# Minibinder variants against an HTH AsnC-type protein

The target is an HTH AsnC-type domain-containing protein from Pseudomonadota. Its site combines a helical face, a strand available for backbone pairing and adjoining loop residues.

Target sequence: MNIALDAKDRRILEHLQADARLTLAEVGRRVHLSQPAVAERVRRMEAAGVITGYHATVDPSSLGYGIAAFIRIARGAHDTPVETVAAALPQVVECHSITGDDCSMVKVVAGSVGELEKVIAEFTRCGVTSTSLILSSSVQRKVLRGA

Starting minibinder, 94 residues: GEREREREREREAQRGFLRMLELWVQLVDELGALKRKGDDPKIRKKIKKLKKQIREQAEENKKHPDPNANETVTIEVDGKAYEAKANMSGPPDQ

Predicted structure:
Amino acid sequence: MNIALDAKDRRILEHLQADARLTLAEVGRRVHLSQPAVAERVRRMEAAGVITGYHATVDPSSLGYGIAAFIRIARGAHDTPVETVAAALPQVVECHSITGDDCSMVKVVAGSVGELEKVIAEFTRCGVTSTSLILSSSVQRKVLRGA
Amino acid sequence: GEREREREREREAQRGFLRMLELWVQLVDELGALKRKGDDPKIRKKIKKLKKQIREQAEENKKHPDPNANETVTIEVDGKAYEAKANMSGPPDQ
């Protein structure tokens, strides 16, 4: 059910991914379209779900979260859904179903070892957990171009 | 009794697990400081000491396994993986 994207749509997406605070007029100058033409294309892409949202990116350490980790949960016979626990915890910033035997992967942030311990403990209600601390993140967000 | 021995194994594994997490977080902090401040012999010395402590704690943790463990942390030091396992947040007995 996806709409077809032409070359100008793709260029609009590249500019907005790089800097979503650009005005539509400014995007229009860069892609050689009037502001109303850009606006119509953007509205269409939003309605079709090609553009899923606009968000500031935030450095977690600036909010006091100096620890980042991935937790893999292998669920097995446990009753508690990972999605429910993840939705309830503000420390969880991503939650994914992954291949394996009913496995999930969550990305979490924490301000202390004690806080991380508490977050891990919540997920042990869902299954066997395996935690990997993130040392650094050399690539986090890149502009996506067409495949 | 057997329940008391299970509780003791659980507490020992939990202490070792938390110590590994503490050492690993300190290592990440010092690696970050080295990156921000550049090459600093004091920071490098702390990093070397922390790596040694992680290796020693991992060997100590192997002596106190908890068969009821439900969490594993894996820590890589100089290309070698170390594990710490513990029972997190479960009831200690039934």
């Amino acid at each position: 059910m996806n709409i077809a994207l032409d070359a100008k749509d793709r260029r609009i997406l590249e500019h907005l991914q790089a800097d979503a605070r650009l005005t539509l007029a400014e995007v229009g100058r860069r892609v050689h379209l009037s502001q109303p033409a850009v606006a119509e294309r953007v509205r269409r892409m939003e309605a079709a779900g090609v553009i899923t949202g606009y968000h500031a990116t935030v450095d977690p350490s600036s909010l006091g979260y100096g620890i980042a980790a991935f937790i893999r949960i292998a669920r097995g016979a446990h009753d508690t859904p990972v999605e429910t626990v993840a939705a309830a915890l503000p420390q969880v910033v991503e939650c994914h179903s992954i291949t394996g035997d009913d496995c999930s992967m969550v990305k979490v942030v924490a301000g202390s070892v004690g806080e991380l311990e508490k977050v891990i403990a919540e997920f042990t209600r869902c299954g066997v957990t395996s935690t990997s601390l993130i040392l650094s993140s050399s690539v986090q967000r890149k502009v996506l171009r067409g495949a | 009794g057997e329940r008391e021995r299970e509780r003791e194994r659980e507490r020992e594994a939990q202490r070792g697990f938390l110590r590994m997490l503490e050492l690993w977080v300190q290592l990440v902090d010092e690696l970050g400081a080295l990156k921000r401040k550049g090459d600093d012999p004091k920071i490098r010395k702390k990093i070397k000491k922390l790596k040694k402590q992680i290796r020693e704690q991992a060997e100590e943790n192997k002596k106190h396994p908890d068969p009821n463990a439900n969490e594993t942390v894996t820590i890589e030091v100089d290309g070698k993986a170390y594990e710490a396992k513990a029972n997190m947040s479960g009831p200690p007995d039934q």

The binder's first helix lies against target Ile67, Val113, Leu116, Glu117 and Leu133. Its first strand pairs with target Thr129 and Thr131, and a loop reaches target Ile120 and Thr124. All structures and outcomes here are computed predictions, with no binding measurements behind them. Each variant is compared with its parent, the best design so far.

## 1. M88W

What happens when a methionine in the binder's loop becomes tryptophan?

M88W is disfavored by the calculation. Met88 rests against target Glu117, Ile120, Ala121 and Thr124, whereas the variant cannot be placed reliably. A flexible chain may fit this helical surface better than a rigid double ring.

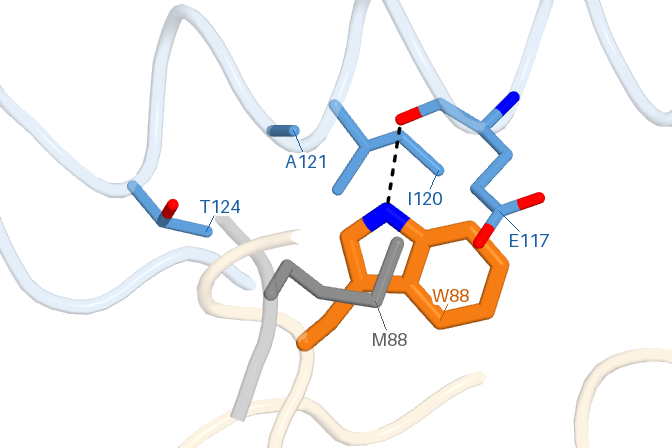
M88W beside target Glu117, Ile120, Ala121 and Thr124, with the old side chain gray, the new one orange and target residues blue. Here and below, any dashes link polar atoms that lie close in one sampled model; the description keeps to bonds found in a majority of the models.

## 2. E71L

How does leucine fare in place of glutamate on the binder's strand?

Predicted affinity is lower with E71L. Glu71 touches target Ile120 and hydrogen-bonds to Thr129, Thr131 and the Ser130 backbone. Leucine's side chain cannot form such bonds, but the variant has no dependable modelled arrangement, so the cause remains uncertain.

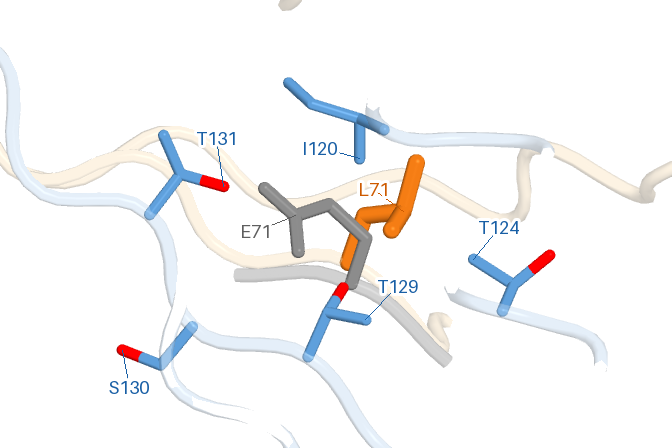
E71L with target Ile120, Thr124, Thr129, Ser130 and Thr131.

## 3. T72Y

Does tyrosine suit the next strand position?

T72Y is predicted to be damaging. Binder Thr72 pairs its backbone with target Thr129 and Thr131, and with tyrosine the model settles on no convincing complex. The large ring may disturb that pairing.

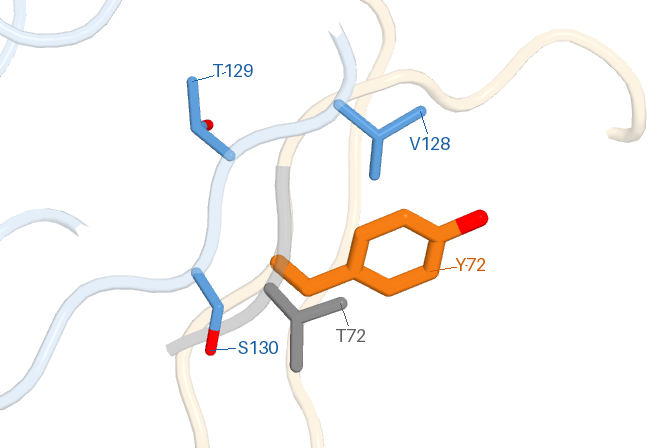
T72Y near target Val128, Thr129 and Ser130.

## 4. W24G

What follows from replacing a tryptophan in the binder's first helix with glycine?

W24G is favored by the calculation and becomes the parent. Trp24 leans on target Leu133, which Gly24 only grazes. The binder's strand contacts also change: Thr72 meets target Ser130, Asn70 loses a hydrogen bond to target Thr129, and Glu71 leaves Thr129 for Thr124, close to the target's negative Glu117. Removing the ring may let the binder settle differently, though these contacts do not clearly explain the gain.

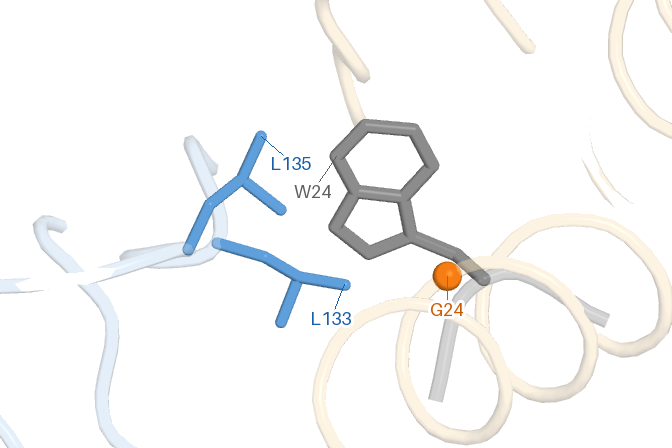
W24G with target Leu133 and Leu135.

## 5. T74S

Does the methyl group of strand residue Thr74 matter?

T74S is predicted to be tolerated, without displacing the parent. Either residue pairs with target Thr131 through the backbone, so the methyl appears dispensable.

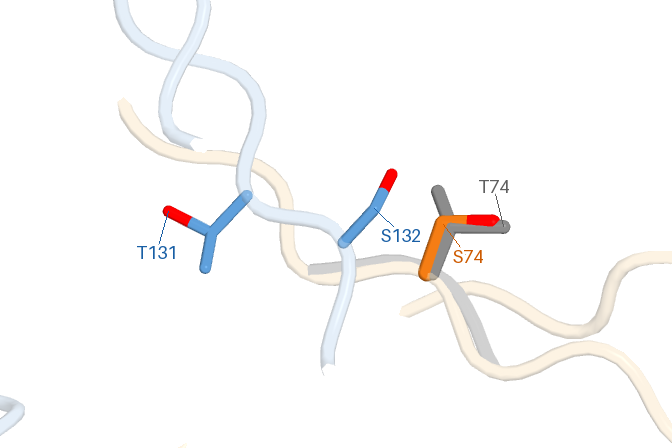
T74S beside target Thr131 and Ser132.

## 6. E71S

What does serine do at binder position 71?

Predicted affinity is far higher with E71S, and the mutation is carried forward. In the parent, Glu71 presses against target Ile120 and Thr124 near the like charge of Glu117. Ser71 instead hydrogen-bonds to target Thr129. Binder Phe17 now reaches target Ile120 and binder Ser89 bonds to Thr124, while Thr72 loses its packing against target Ser130.

Relief of both repulsion and crowding is plausible. Charge removal alone seems insufficient, since neutral leucine is disfavored in the starting design.

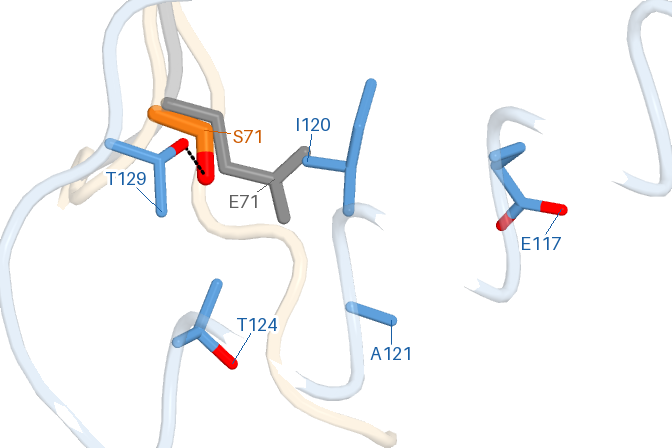
E71S among target Glu117, Ile120, Ala121, Thr124 and Thr129.

## 7. E22F

How does phenylalanine compare with glutamate at helix position 22?

E22F leaves predicted affinity about the same, and the parent stays. Both side chains contact target Val113, so the added hydrophobic surface apparently finds no new partner.

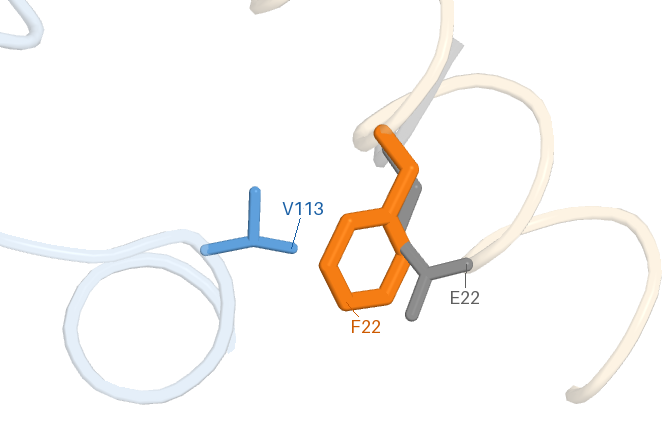
E22F next to target Val113.

## 8. S71A

What if binder Ser71 loses its hydroxyl?

S71A is about level with the parent by the score and is not adopted. Ala71 lacks the bond to target Thr129 and only brushes that residue, Ile120 and Thr124. Binder Ser89 also loses its bond to Thr124, while binder Val73 and Met88 gain contacts with target Thr131 and Ala121, respectively. Small size therefore seems more important here than the hydroxyl.

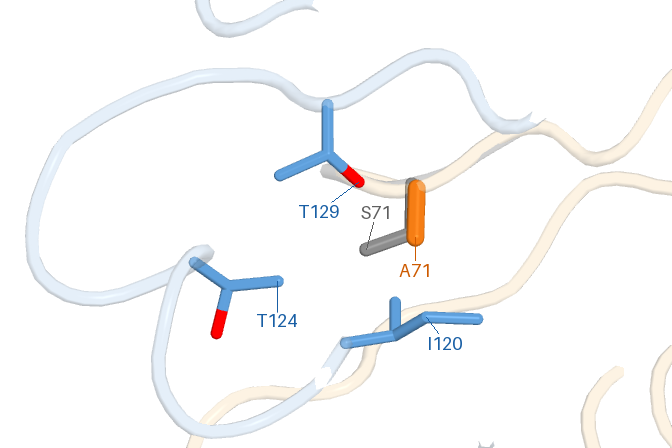
S71A with target Ile120, Thr124 and Thr129.

## 9. L18R

What is the effect of exchanging a helix leucine for arginine?

L18R is predicted to be advantageous and joins W24G and E71S in the parent. Leu18 offers target Glu117 only a nonpolar surface. Arg18 keeps the contact and adds a salt bridge, the likely source of the gain. Binder Leu21 also comes to rest against Glu117.

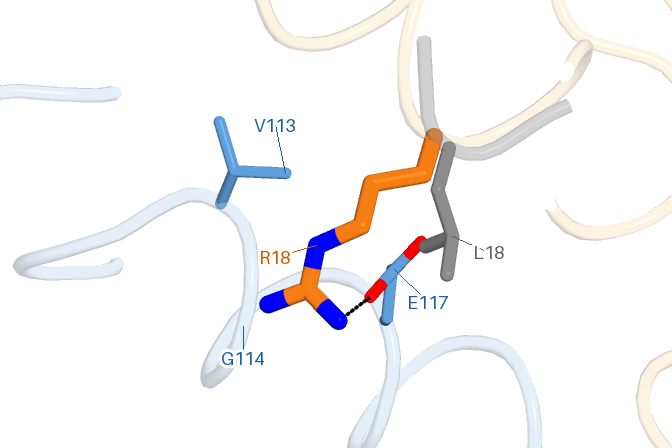
L18R near target Val113, Gly114 and Glu117.

## 10. T72S

How does the strand respond to serine at position 72?

By the model, T72S is about as likely to bind as the parent, which is retained. Ser72 preserves backbone pairing with target Thr129 and Thr131 and adds a hydrogen bond to Ser130. Such a bond may bring little if it merely replaces one to water.

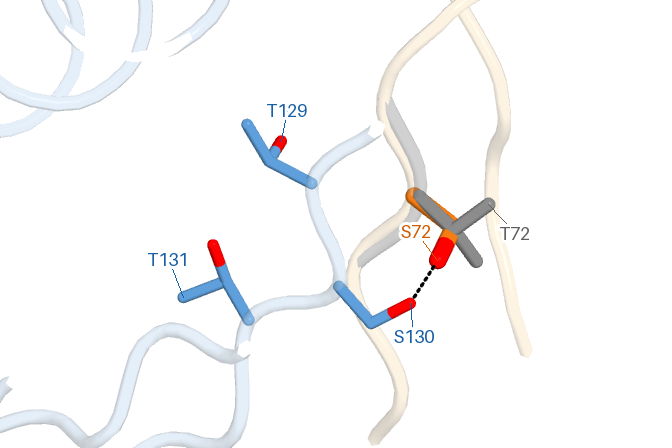
T72S alongside target Thr129, Ser130 and Thr131.

## 11. L21F

What comes of enlarging helix residue Leu21 to phenylalanine?

L21F is inferior by the score. Leu21 contacts target Val113 and Glu117, while Phe21 spans Val113, Leu116, Ile120, Thr131 and Leu133. Meanwhile, binder Leu31 leaves target Leu135, and binder Ser89 loses its bond to Thr124. Despite its wider reach, the ring may wedge the binder out of position.

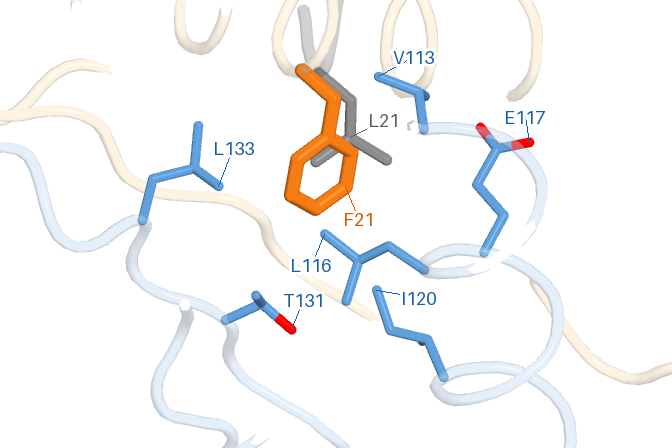
L21F amid target Val113, Leu116, Glu117, Ile120, Thr131 and Leu133.

## 12. L31I

Does side-chain branching matter farther along the binder's helix?

L31I is neutral in the calculation, leaving the parent unchanged. Leu31 sits against target Leu135, which Ile31 scarcely reaches. That contact seems to contribute little on its own.

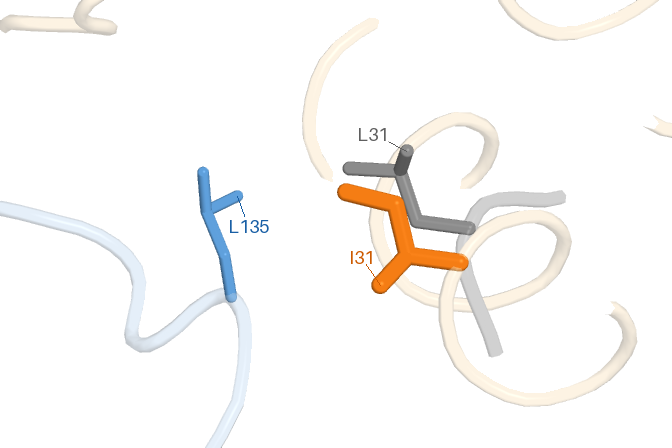
L31I beside target Leu135.

## 13. S71L

How does leucine at position 71 compare with serine?

S71L is far less likely to bind, by the model. Leu71 trades the hydrogen bond to target Thr129 for contact with Thr124. Binder Asn70 loses its own contact with Thr124, and binder Met88 comes away from target Glu117 and Ile120. Bulk on the strand appears to displace the neighboring loop.

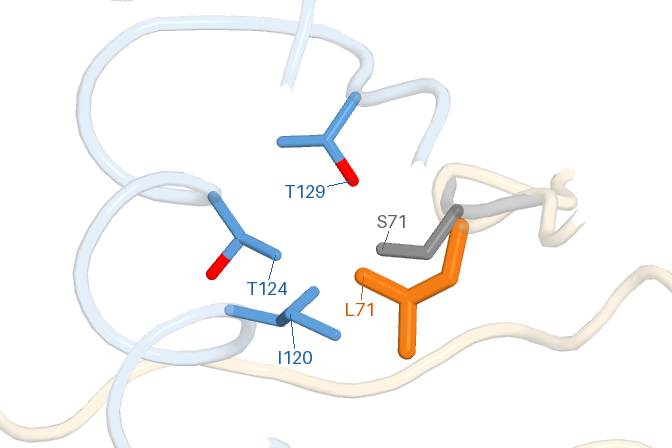
S71L near target Ile120, Thr124 and Thr129.

## 14. N87E

What happens when loop residue Asn87 becomes glutamate?

N87E lowers predicted affinity. Neither residue touches the target consistently, but binder Met88 shifts from target Ile120 to Ala121, and binder Ser89 loses its bond to Thr124. The effect is probably indirect, through the shape of the loop.

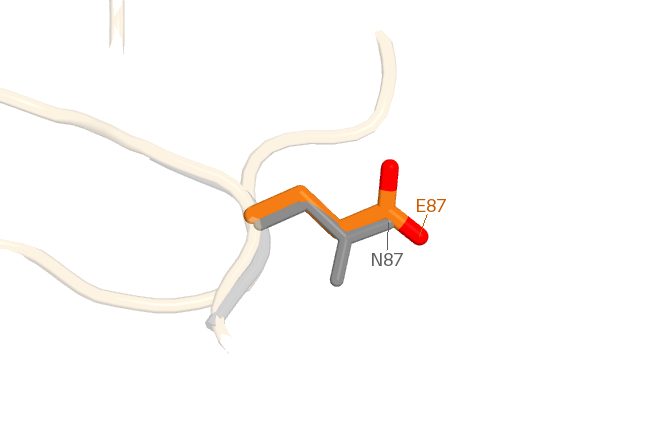
N87E, with no target residue close enough to be drawn.

## 15. S71Y

Can tyrosine, which also bears a hydroxyl, stand in for Ser71?

The calculation strongly disfavors S71Y. Tyr71 lies against target Ile120 and Thr124 without bonding to Thr129. Binder Met88 loses target Glu117 and Ile120, and the bond from binder Ser89 to Thr124 disappears. Like leucine, tyrosine seems to compete with the loop for space.

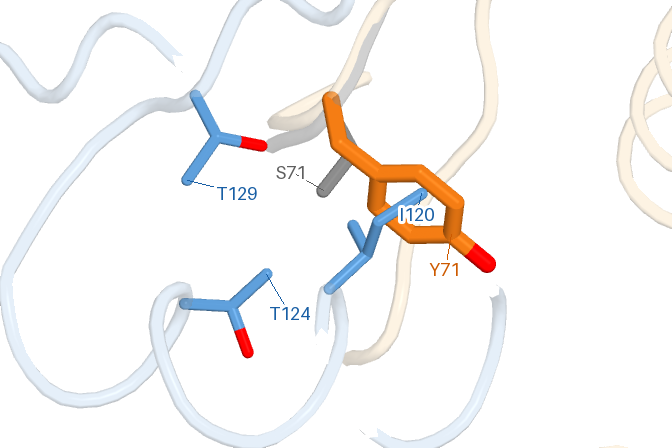
S71Y with target Ile120, Thr124 and Thr129.

## What this target wants from a binder

The best design carries W24G, E71S and L18R. It is far superior to the start by the score, and its interface is modelled with confidence.

Final sequence: GEREREREREREAQRGFRRMLELGVQLVDELGALKRKGDDPKIRKKIKKLKKQIREQAEENKKHPDPNANSTVTIEVDGKAYEAKANMSGPPDQ

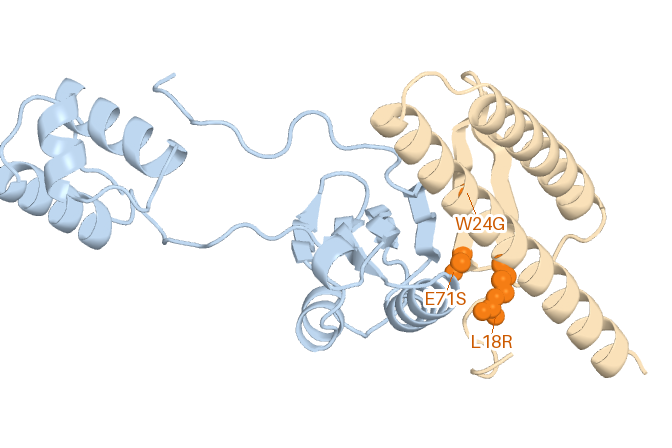
The final complex, with the target pale blue, the binder pale orange and side chains that differ from the start as orange spheres.

The predictions favor a binder strand whose backbone pairs with target Thr129 and Thr131 through positions 70, 72 and 74. Threonine or serine serves at 72 and 74, while 71 should be small, either serine or alanine. This appears to leave room for the loop's flexible Met88 against target Glu117 and Ile120.

On the binder's helix, the model prefers arginine at 18 opposite target Glu117, leucine at 21 against Val113, and glycine over tryptophan at 24. Binder Phe17, Val25 and Val28 supply further nonpolar contacts, though no variant tests them.

The predictions argue against glutamate or bulky residues at 71, the aromatic replacements tried at 21, 72 and 88, and glutamate at 87.